The target is the probable chemoreceptor glutamine deamidase CheD from Caldinitratiruptor microaerophilus.

Target sequence: MASGLRTVEVRMGQFRASRDAEVALETSSLGSCVAVALYDPEARVAGLCHILLDRESRFPGGVPERCADFAIPAALAEMVTLGASPERVVAHLAGGGNMFRGVTDPVYDVGSWNVAAAKEVLEALGIPVVTEDVGGSSPRRLRIEVATGHTSVHFPAGRGGA

Starting binder sequence: NIAIKIIKKMFKALENSDDSKEFKKEMKEVGEEIENSDDLDDDQKEELLLVIKLADNKDFEERAKNILKQILMDVYMEVIGDEEDDDEDDDD

Folding the sequences together gives this model.
């Protein structure tokens, strides 16, 4: 019958929530984007944000859903409609790298801005960060299984190790 | 690969645009190429056009170029991850 989890891809600038036990949410490749996976282990509700930009005020022009200060609260709100309780939610972070490390001026490090903004928003919401795999110059993906909350990070440059 | 060619045009515009008018002209032409392509799927178009939208920021200066370059790399990662992983164990 069904032989595994159905992957729902969360592409750049998107966010999703799910309570479907047969689903895993997984980002596409993260360069300077930061992924924030949210999980309520009692309700078994997951959210996943693929955040492109740190805050709406830095990028006025109508891309609010791609910003950390919009996406994280919005994903949490969707999780609550699915039965999550905010006080039980924990977060996992991945990404926030710099593919131009050593080439561009480090003052303009979009990945670092994204990680900092995500942490600031999560702190304001009272959501603890329980894992993080951030920074560096290697692209990666973040996956979370809705049924278990199990998260994994993998790097596209290597084969998935088969 | 049409998406990679488009991305390379945008990288060149970001690297070589000493003239804001020339930069905006080049990005406008790229935006039209994106919208008219039959070889790009809707997600690729949305992602590529995001770079065009951000480039139209009124505060475009050297600082904006550094930011857009990193975002454009994110778009490149989105595209390359979709297209290279299926081919084979390439021995070459």
């Amino acid at each position: 019958m069904a032989s595994g989890l159905r992957t729902v891809e969360v592409r750049m600038g998107q966010f999703r929530a799910s309570r479907d036990a047969e689903v895993a949410l997984e980002t596409s490749s993260l360069g300077s984007c930061v992924a924030v996976a949210l999980y309520d282990p009692e309700a078994r509700v997951a959210g996943l944000c693929h955040i492109l930009l740190d805050r709406e005020s830095r990028f006025p022009g109508g891309v609010p859903e791609r910003c950390a200060d919009f996406a994280i609260p919005a994903a949490l709100a969707e999780m609550v409609t699915l039965g999550a309780s905010p006080e039980r939610v924990v977060a996992h972070l991945a990404g926030g790298g710099n593919m131009f490390r050593g080439v561009t001026d480090p003052v303009y490090d979009v990945g670092s801005w994204n990680v900092a903004a995500a942490k600031e928003v999560l702190e304001a919401l009272g959501i603890p960060v329980v894992t993080e795999d951030v920074g560096g110059s290697s692209p990666r993906r973040l996956r979370i299984e809705v049924a278990t909350g199990h998260t994994s990070v993998h790097f596209p440059a290597g084969r998935g190790g088969a | 690969n049409i998406a990679i060619k488009i991305i390379k045009k945008m990288f060149k515009a970001l690297e070589n645009s000493d003239d804001s008018k020339e930069f905006k002209k080049e990005m406008k032409e790229v935006g039209e190429e994106i919208e008219n392509s039959d070889d790009l799927d809707d997600d690729q178009k949305e992602e590529l056009l995001l770079v065009i939208k951000l480039a139209d920021n009124k505060d475009f200066e050297e600082r904006a170029k550094n930011i857009l370059k990193q975002i454009l790399m994110d778009v490149y990662m989105e595209v390359i991850g979709d297209e290279e992983d299926d081919d084979e164990d390439d021995d070459d």

All structures and binding effects described here are computed, not measured.

The first mutant combines E47->R and D89->K. In the starting binder, E47 on helix 3 forms a salt bridge with target R11 and rests against target M12, while D89, in the tail, pairs with target R159. On this prediction, the two charge reversals would make binding no different, so neither is kept. R47 lies against target R11 despite their like charges, K89 finds no lasting partner, and binder E78 also loses its salt bridge to R11. These ion pairs may contribute little, as is common near solvent.

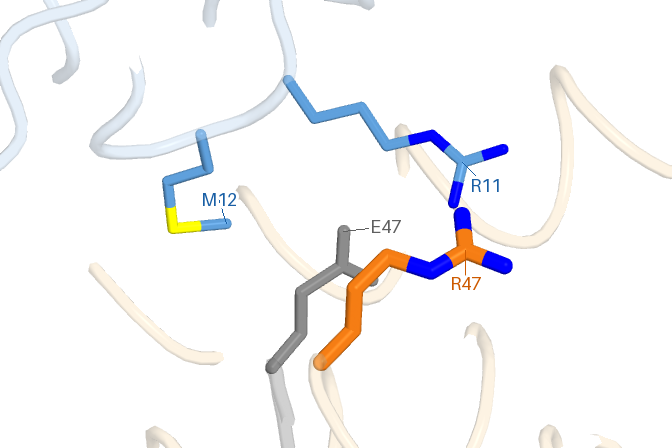
E47->R beside target R11 and M12, with the old side chain in gray, the new one in orange and target residues in blue. The close-ups each come from a single predicted structure, whose polar contacts are dashed; the text counts only contacts that most of the models share.

The mutation M77->H replaces a methionine on binder helix 4 that leans on target P139. In the model, it renders the binder no more or less sticky toward the target, and M77 stays. The histidine touches target M99 instead, so one modest contact may simply be traded for another.

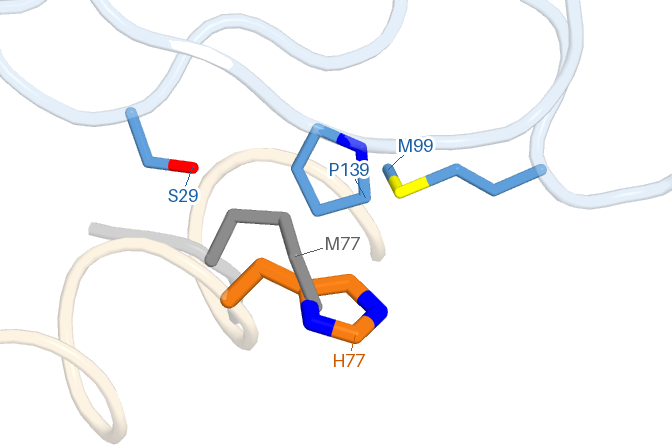
M77->H with target S29, M99 and P139.

M73->L and D74->E alter neighbors on helix 4. Binder M73 lies against target M99 and F100. Binder D74 nestles among target G31, S32, C33 and L52, hydrogen bonding to the backbone and side chain of S32. Due to these mutations, the predicted interaction is undermined, and both are dropped. The model cannot place the mutant with confidence. Glutamate keeps the charge but may reach too far for this snug site, although the leucine could share the blame.

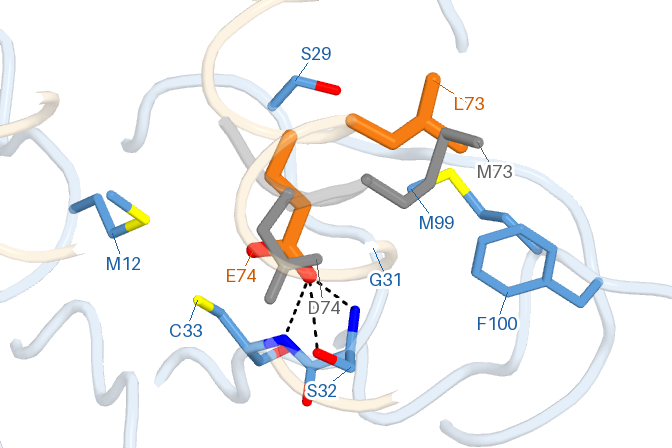
D74->E and M73->L with target G31, S32, C33, M99 and F100.

The next mutant carries F11->K, I71->L and E78->W. Binder F11, on helix 1, only grazes target F100, and I71 touches target L52. Binder E78 pairs with target R11 and hydrogen bonds to target S28 and the M12 backbone. The triple substitution greatly reduces predicted affinity and is discarded. No reliable binding arrangement emerges. Tryptophan is bulky and cannot accept hydrogen bonds as glutamate does, but a lysine at position 11 might also disturb the binder's fold.

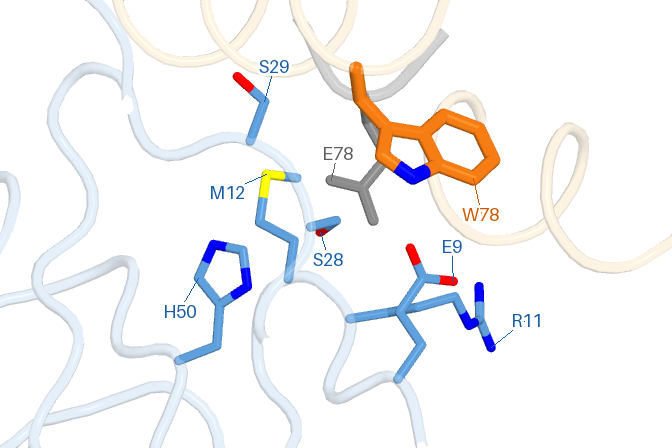
E78->W with target R11, M12, S28 and H50.

L50->Y and K53->V on helix 3 come with Q70->T on helix 4. Binder L50 contacts target L52 and R66, and K53 hydrogen bonds to the backbone of target G61. Binder Q70 lies against target F100 and V110 and bonds to the target backbone at Y108 and V110. It seems from the prediction that this set, when placed in the running best, is unfavorable to binding, so it is left out. Y50 reaches target L52, L53 and V63, but V53 only brushes G61 and T70 retains just V110. The shorter side chains give up the backbone hydrogen bonds, a plausible cause of the decline.

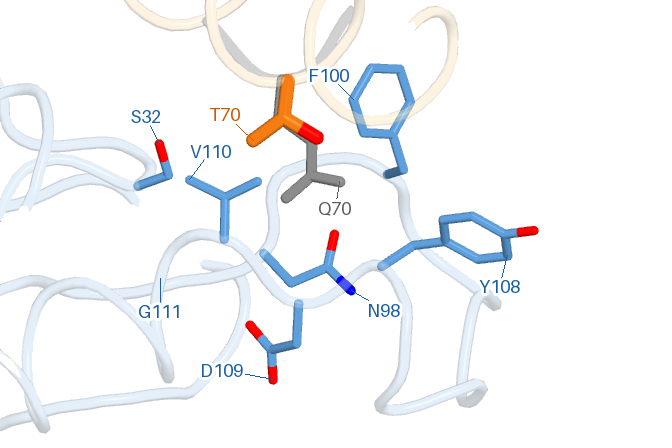
Q70->T with target F100, Y108 and V110.

L50->Y appears again with M73->V and D74->I. These replace the binder's contacts with target L52 and R66, with target M99 and F100, and with the target loop around S32, respectively. For this variant, predicted affinity relative to the running best falls steeply, and nothing is retained. Its position on the target is uncertain. Isoleucine cannot reproduce the aspartate's hydrogen bonds, and valine and isoleucine both branch close to the backbone, which suits a helix poorly.

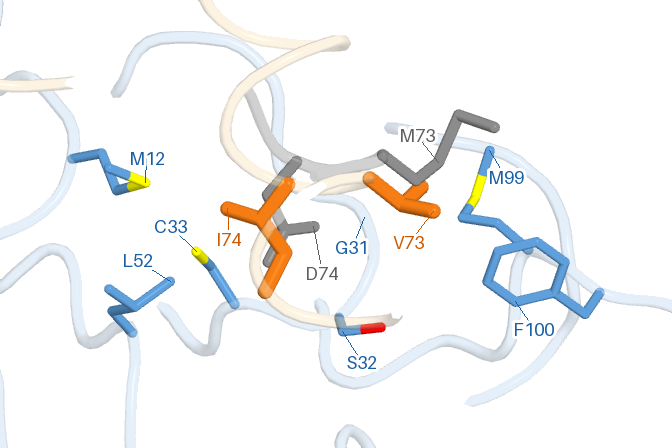
D74->I and M73->V with target G31, S32, C33, M99 and F100.

D74->L is paired with G81->M, farther along helix 4. Binder D74 is hydrogen bonded to target S32, whereas G81 has no consistent contact. On this prediction, the pair would make binding much weaker, and it is set aside. The model gives no trustworthy complex. Leucine resembles aspartate in shape but would leave the target loop's polar groups without a partner, which may matter more than the added methionine.

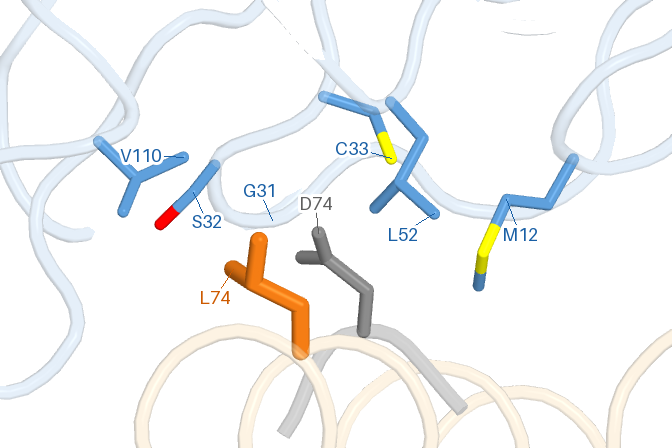
D74->L with target G31, S32, C33 and L52.

Another mutant joins I71->M, D74->H and D89->W, at binder positions that meet target L52, S32 and R159, respectively. In the model, these mutations render the binder far less sticky toward the target, and none is kept. Again there is no dependable placement. Histidine can hydrogen bond, but it is larger than aspartate and lacks the negative charge. Every replacement of D74 has come with other mutations, yet the shared decline suggests that this site needs a short carboxylate.

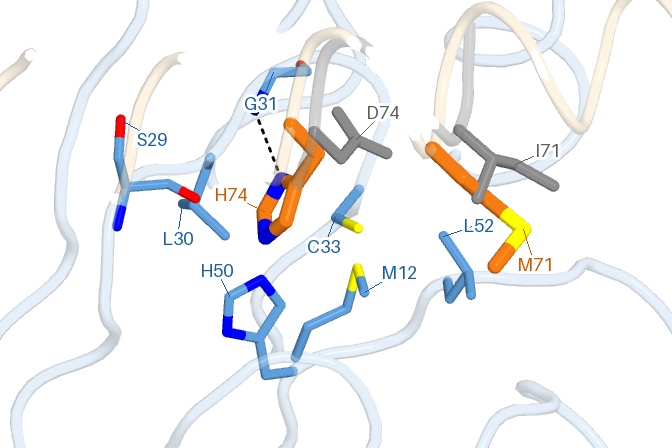
D74->H and I71->M with target L30, G31, C33, H50 and L52.

K69->F, I71->W and D89->E are tried together. Binder K69 rests on target F100, I71 on target L52, and D89 pairs with target R159. The predicted interaction is undisturbed by these mutations, so the running best remains the starting design. F69 still meets target F100, W71 spreads across target L52, L53, F59 and V110, and E89 loses the salt bridge. This hydrophobic patch appears to have room for a large ring, though the wider contact brings no net gain here.

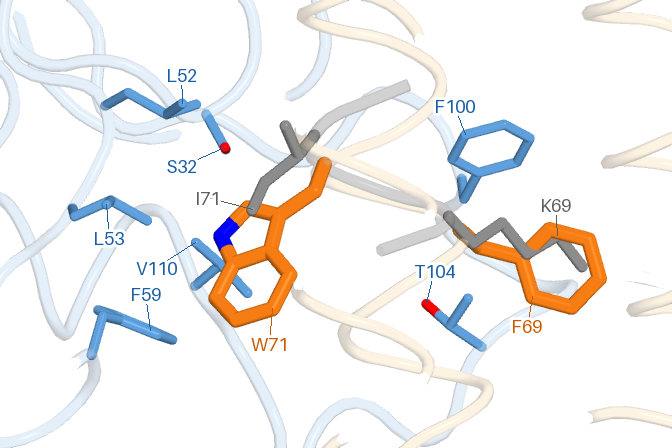
I71->W and K69->F with target L52, L53, F59, F100 and V110.

G81->E, on its own, adds a side chain where helix 4 has no sustained contact with the target. The substitution enhances predicted affinity, and this mutant becomes the running best. E81 hydrogen bonds to target S29 and lies against target P156. The gain probably comes from extending the polar interface, and glutamate also favors a helix more than flexible glycine does.

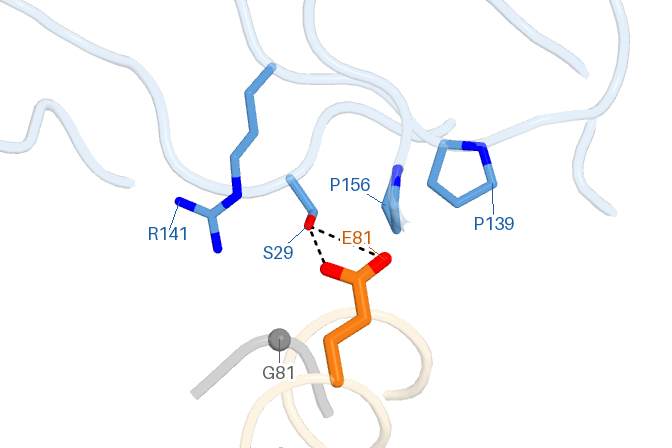
G81->E with target S29, P139, R141 and P156.

On that background come I6->F, K58->Q and Q70->H. Binder I6 on helix 1 and K58 in a loop make no lasting target contact. Binder Q70 touches target F100 and V110 and bonds to the Y108 backbone. It seems from the prediction that the trio is favorable to binding, and all three mutations are carried forward. F6 stays clear of the target, Q58 meets target F59, and H70 fits against target S32, F100 and V110 without the backbone bond. A flat ring may fill this space well enough to replace that bond, although the credit cannot be divided among the mutations.

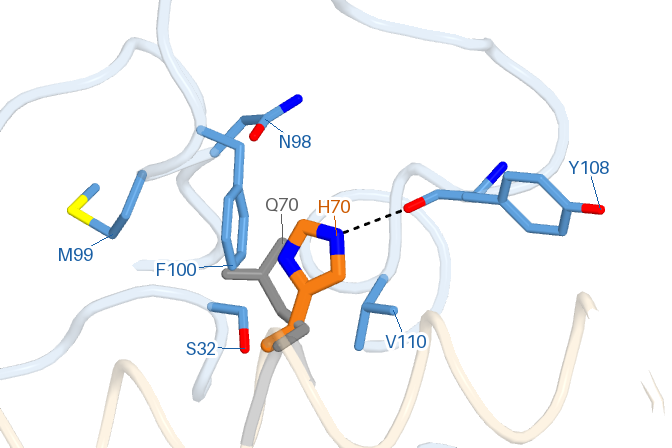
Q70->H with target S32, N98, F100, Y108 and V110.

The next mutant adds N57->K and R63->E. Binder N57, on helix 3, now hydrogen bonds to the backbone of target G61. Binder R63, on helix 4, touches target Y108 and sits near the positive target R58. For this variant, predicted affinity relative to the running best rises, and both mutations are adopted. E63 keeps the Y108 contact and forms a salt bridge with target R58, while K57 lies along target F59 and G61. Turning repulsion into attraction is a likely explanation, but K57 may contribute too.

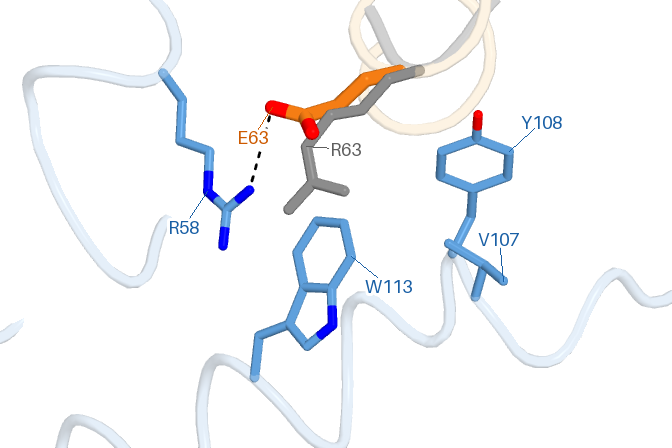
R63->E with target R58, V107, Y108 and W113.

F11->V, K69->M and M73->F all change binder residues near target F100. F11 skims it, K69 rests on it, and M73 touches both it and target M99. On this prediction, the mutations would make binding no different, and the running best stands. V11 loses contact, while M69 and F73 keep their predecessors' partners. This surface seems to accept various side chains with enough nonpolar area.

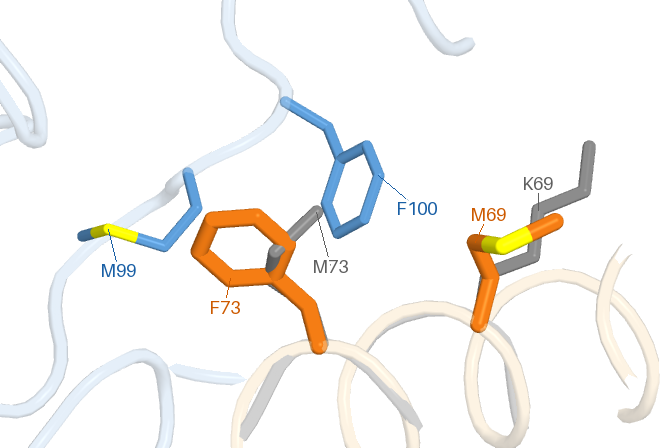
M73->F and K69->M with target M99 and F100.

V75->L and M77->L lie on helix 4, where binder V75 touches target M12 and M77 now contacts target G31, M99 and P139. In the model, the pair renders the binder stickier toward the target, and both leucines join the running best. L75 still meets M12, and L77 keeps M99 and P139, so the contacts do little to explain the gain. Leucine favors a helix more than valine and is less flexible than methionine, either of which could help.

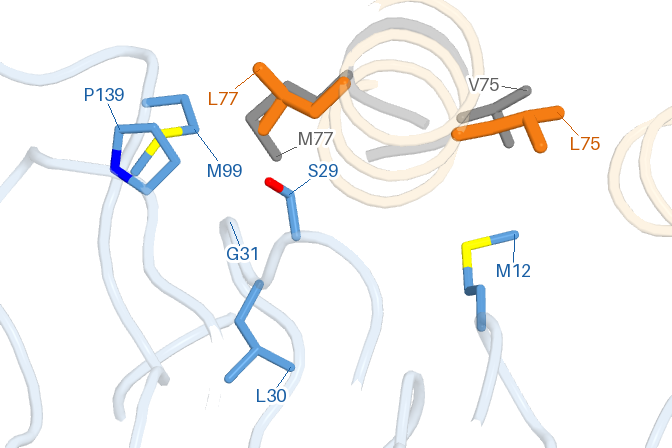
M77->L and V75->L with target M12, G31, M99 and P139.

M73->F returns alongside E78->Q. Binder M73 lies on target M99 and F100, while E78 pairs with target R11 and hydrogen bonds to target S28 and the M12 backbone. The predicted interaction is undisturbed by these mutations, and neither is taken up. F73 has the same partners as the methionine. Q78 loses the salt bridge but preserves the hydrogen bonds, suggesting that they matter more than the charge.

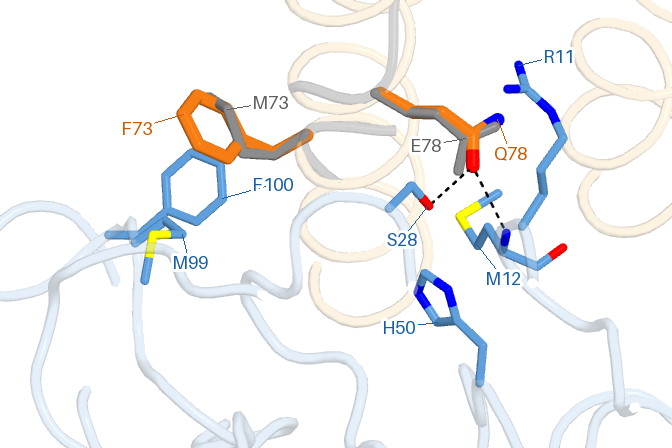
E78->Q and M73->F with target R11, M12, S28, M99 and F100.

E78->Q is also combined with K65->V. Binder E78 engages target R11, M12 and S28 as before, and K65 on helix 4 has no regular target partner. The double substitution is neutral with respect to predicted affinity, leaving the running best unchanged. V65 stays off the interface, and Q78 again holds the hydrogen bonds. This supports the inference that an amide can stand in for the carboxylate here.

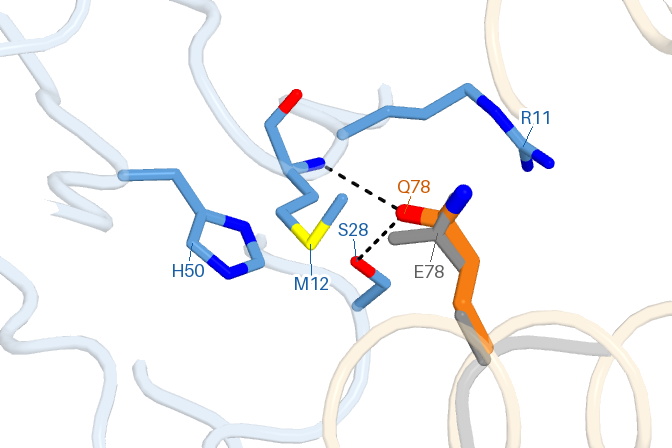
E78->Q with target R11, M12, S28 and H50.

The best design overall carries I6->F, N57->K, K58->Q, R63->E, Q70->H, V75->L, M77->L and G81->E. It is predicted to bind far better than the starting design, with a confidently modelled interface.

Final binder sequence: NIAIKFIKKMFKALENSDDSKEFKKEMKEVGEEIENSDDLDDDQKEELLLVIKLADKQDFEEEAKNILKHILMDLYLEVIEDEEDDDEDDDD

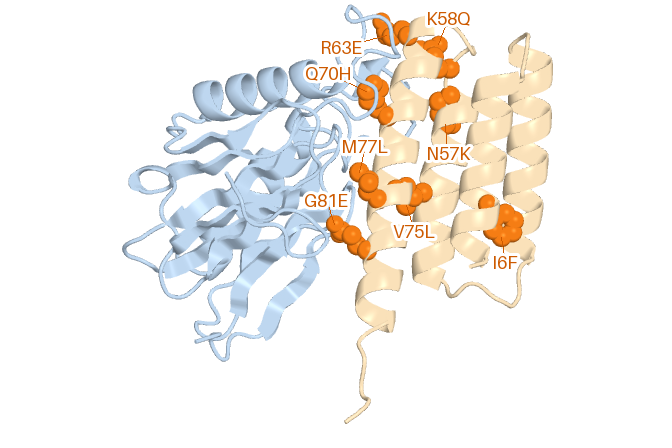
The whole final complex, with the target in pale blue, the binder in pale orange and side chains that differ from the start as orange spheres.

For this target, the predictions favor an interface carried by binder helix 4 and supported by helix 3. At its center they favor aspartate at binder position 74, hydrogen bonded to the backbone of target G31, S32 and C33. Position 78 suits glutamate or glutamine, which can bond to target M12 and S28. Glutamate at 81, the only gain traced to a single mutation, reaches target S29 and, in the final design, R141. Glutamate at 63 complements target R58.

Around these polar sites, the predictions favor nonpolar contact: binder L54 and I67 against target F59, I71 against target L52, L75 against target M12, L77 against target P139, and methionine or phenylalanine at 73 against target M99 and F100. Histidine suits binder position 70, between target S32, F100 and V110. Extra aromatic bulk at 69, 71 or 73 brings no evident benefit, and the charges at 47 and 89 appear dispensable. The changes to avoid, though each was seen only in combination, are replacing D74, putting tryptophan at 78, and shortening the side chains at 53 and 70.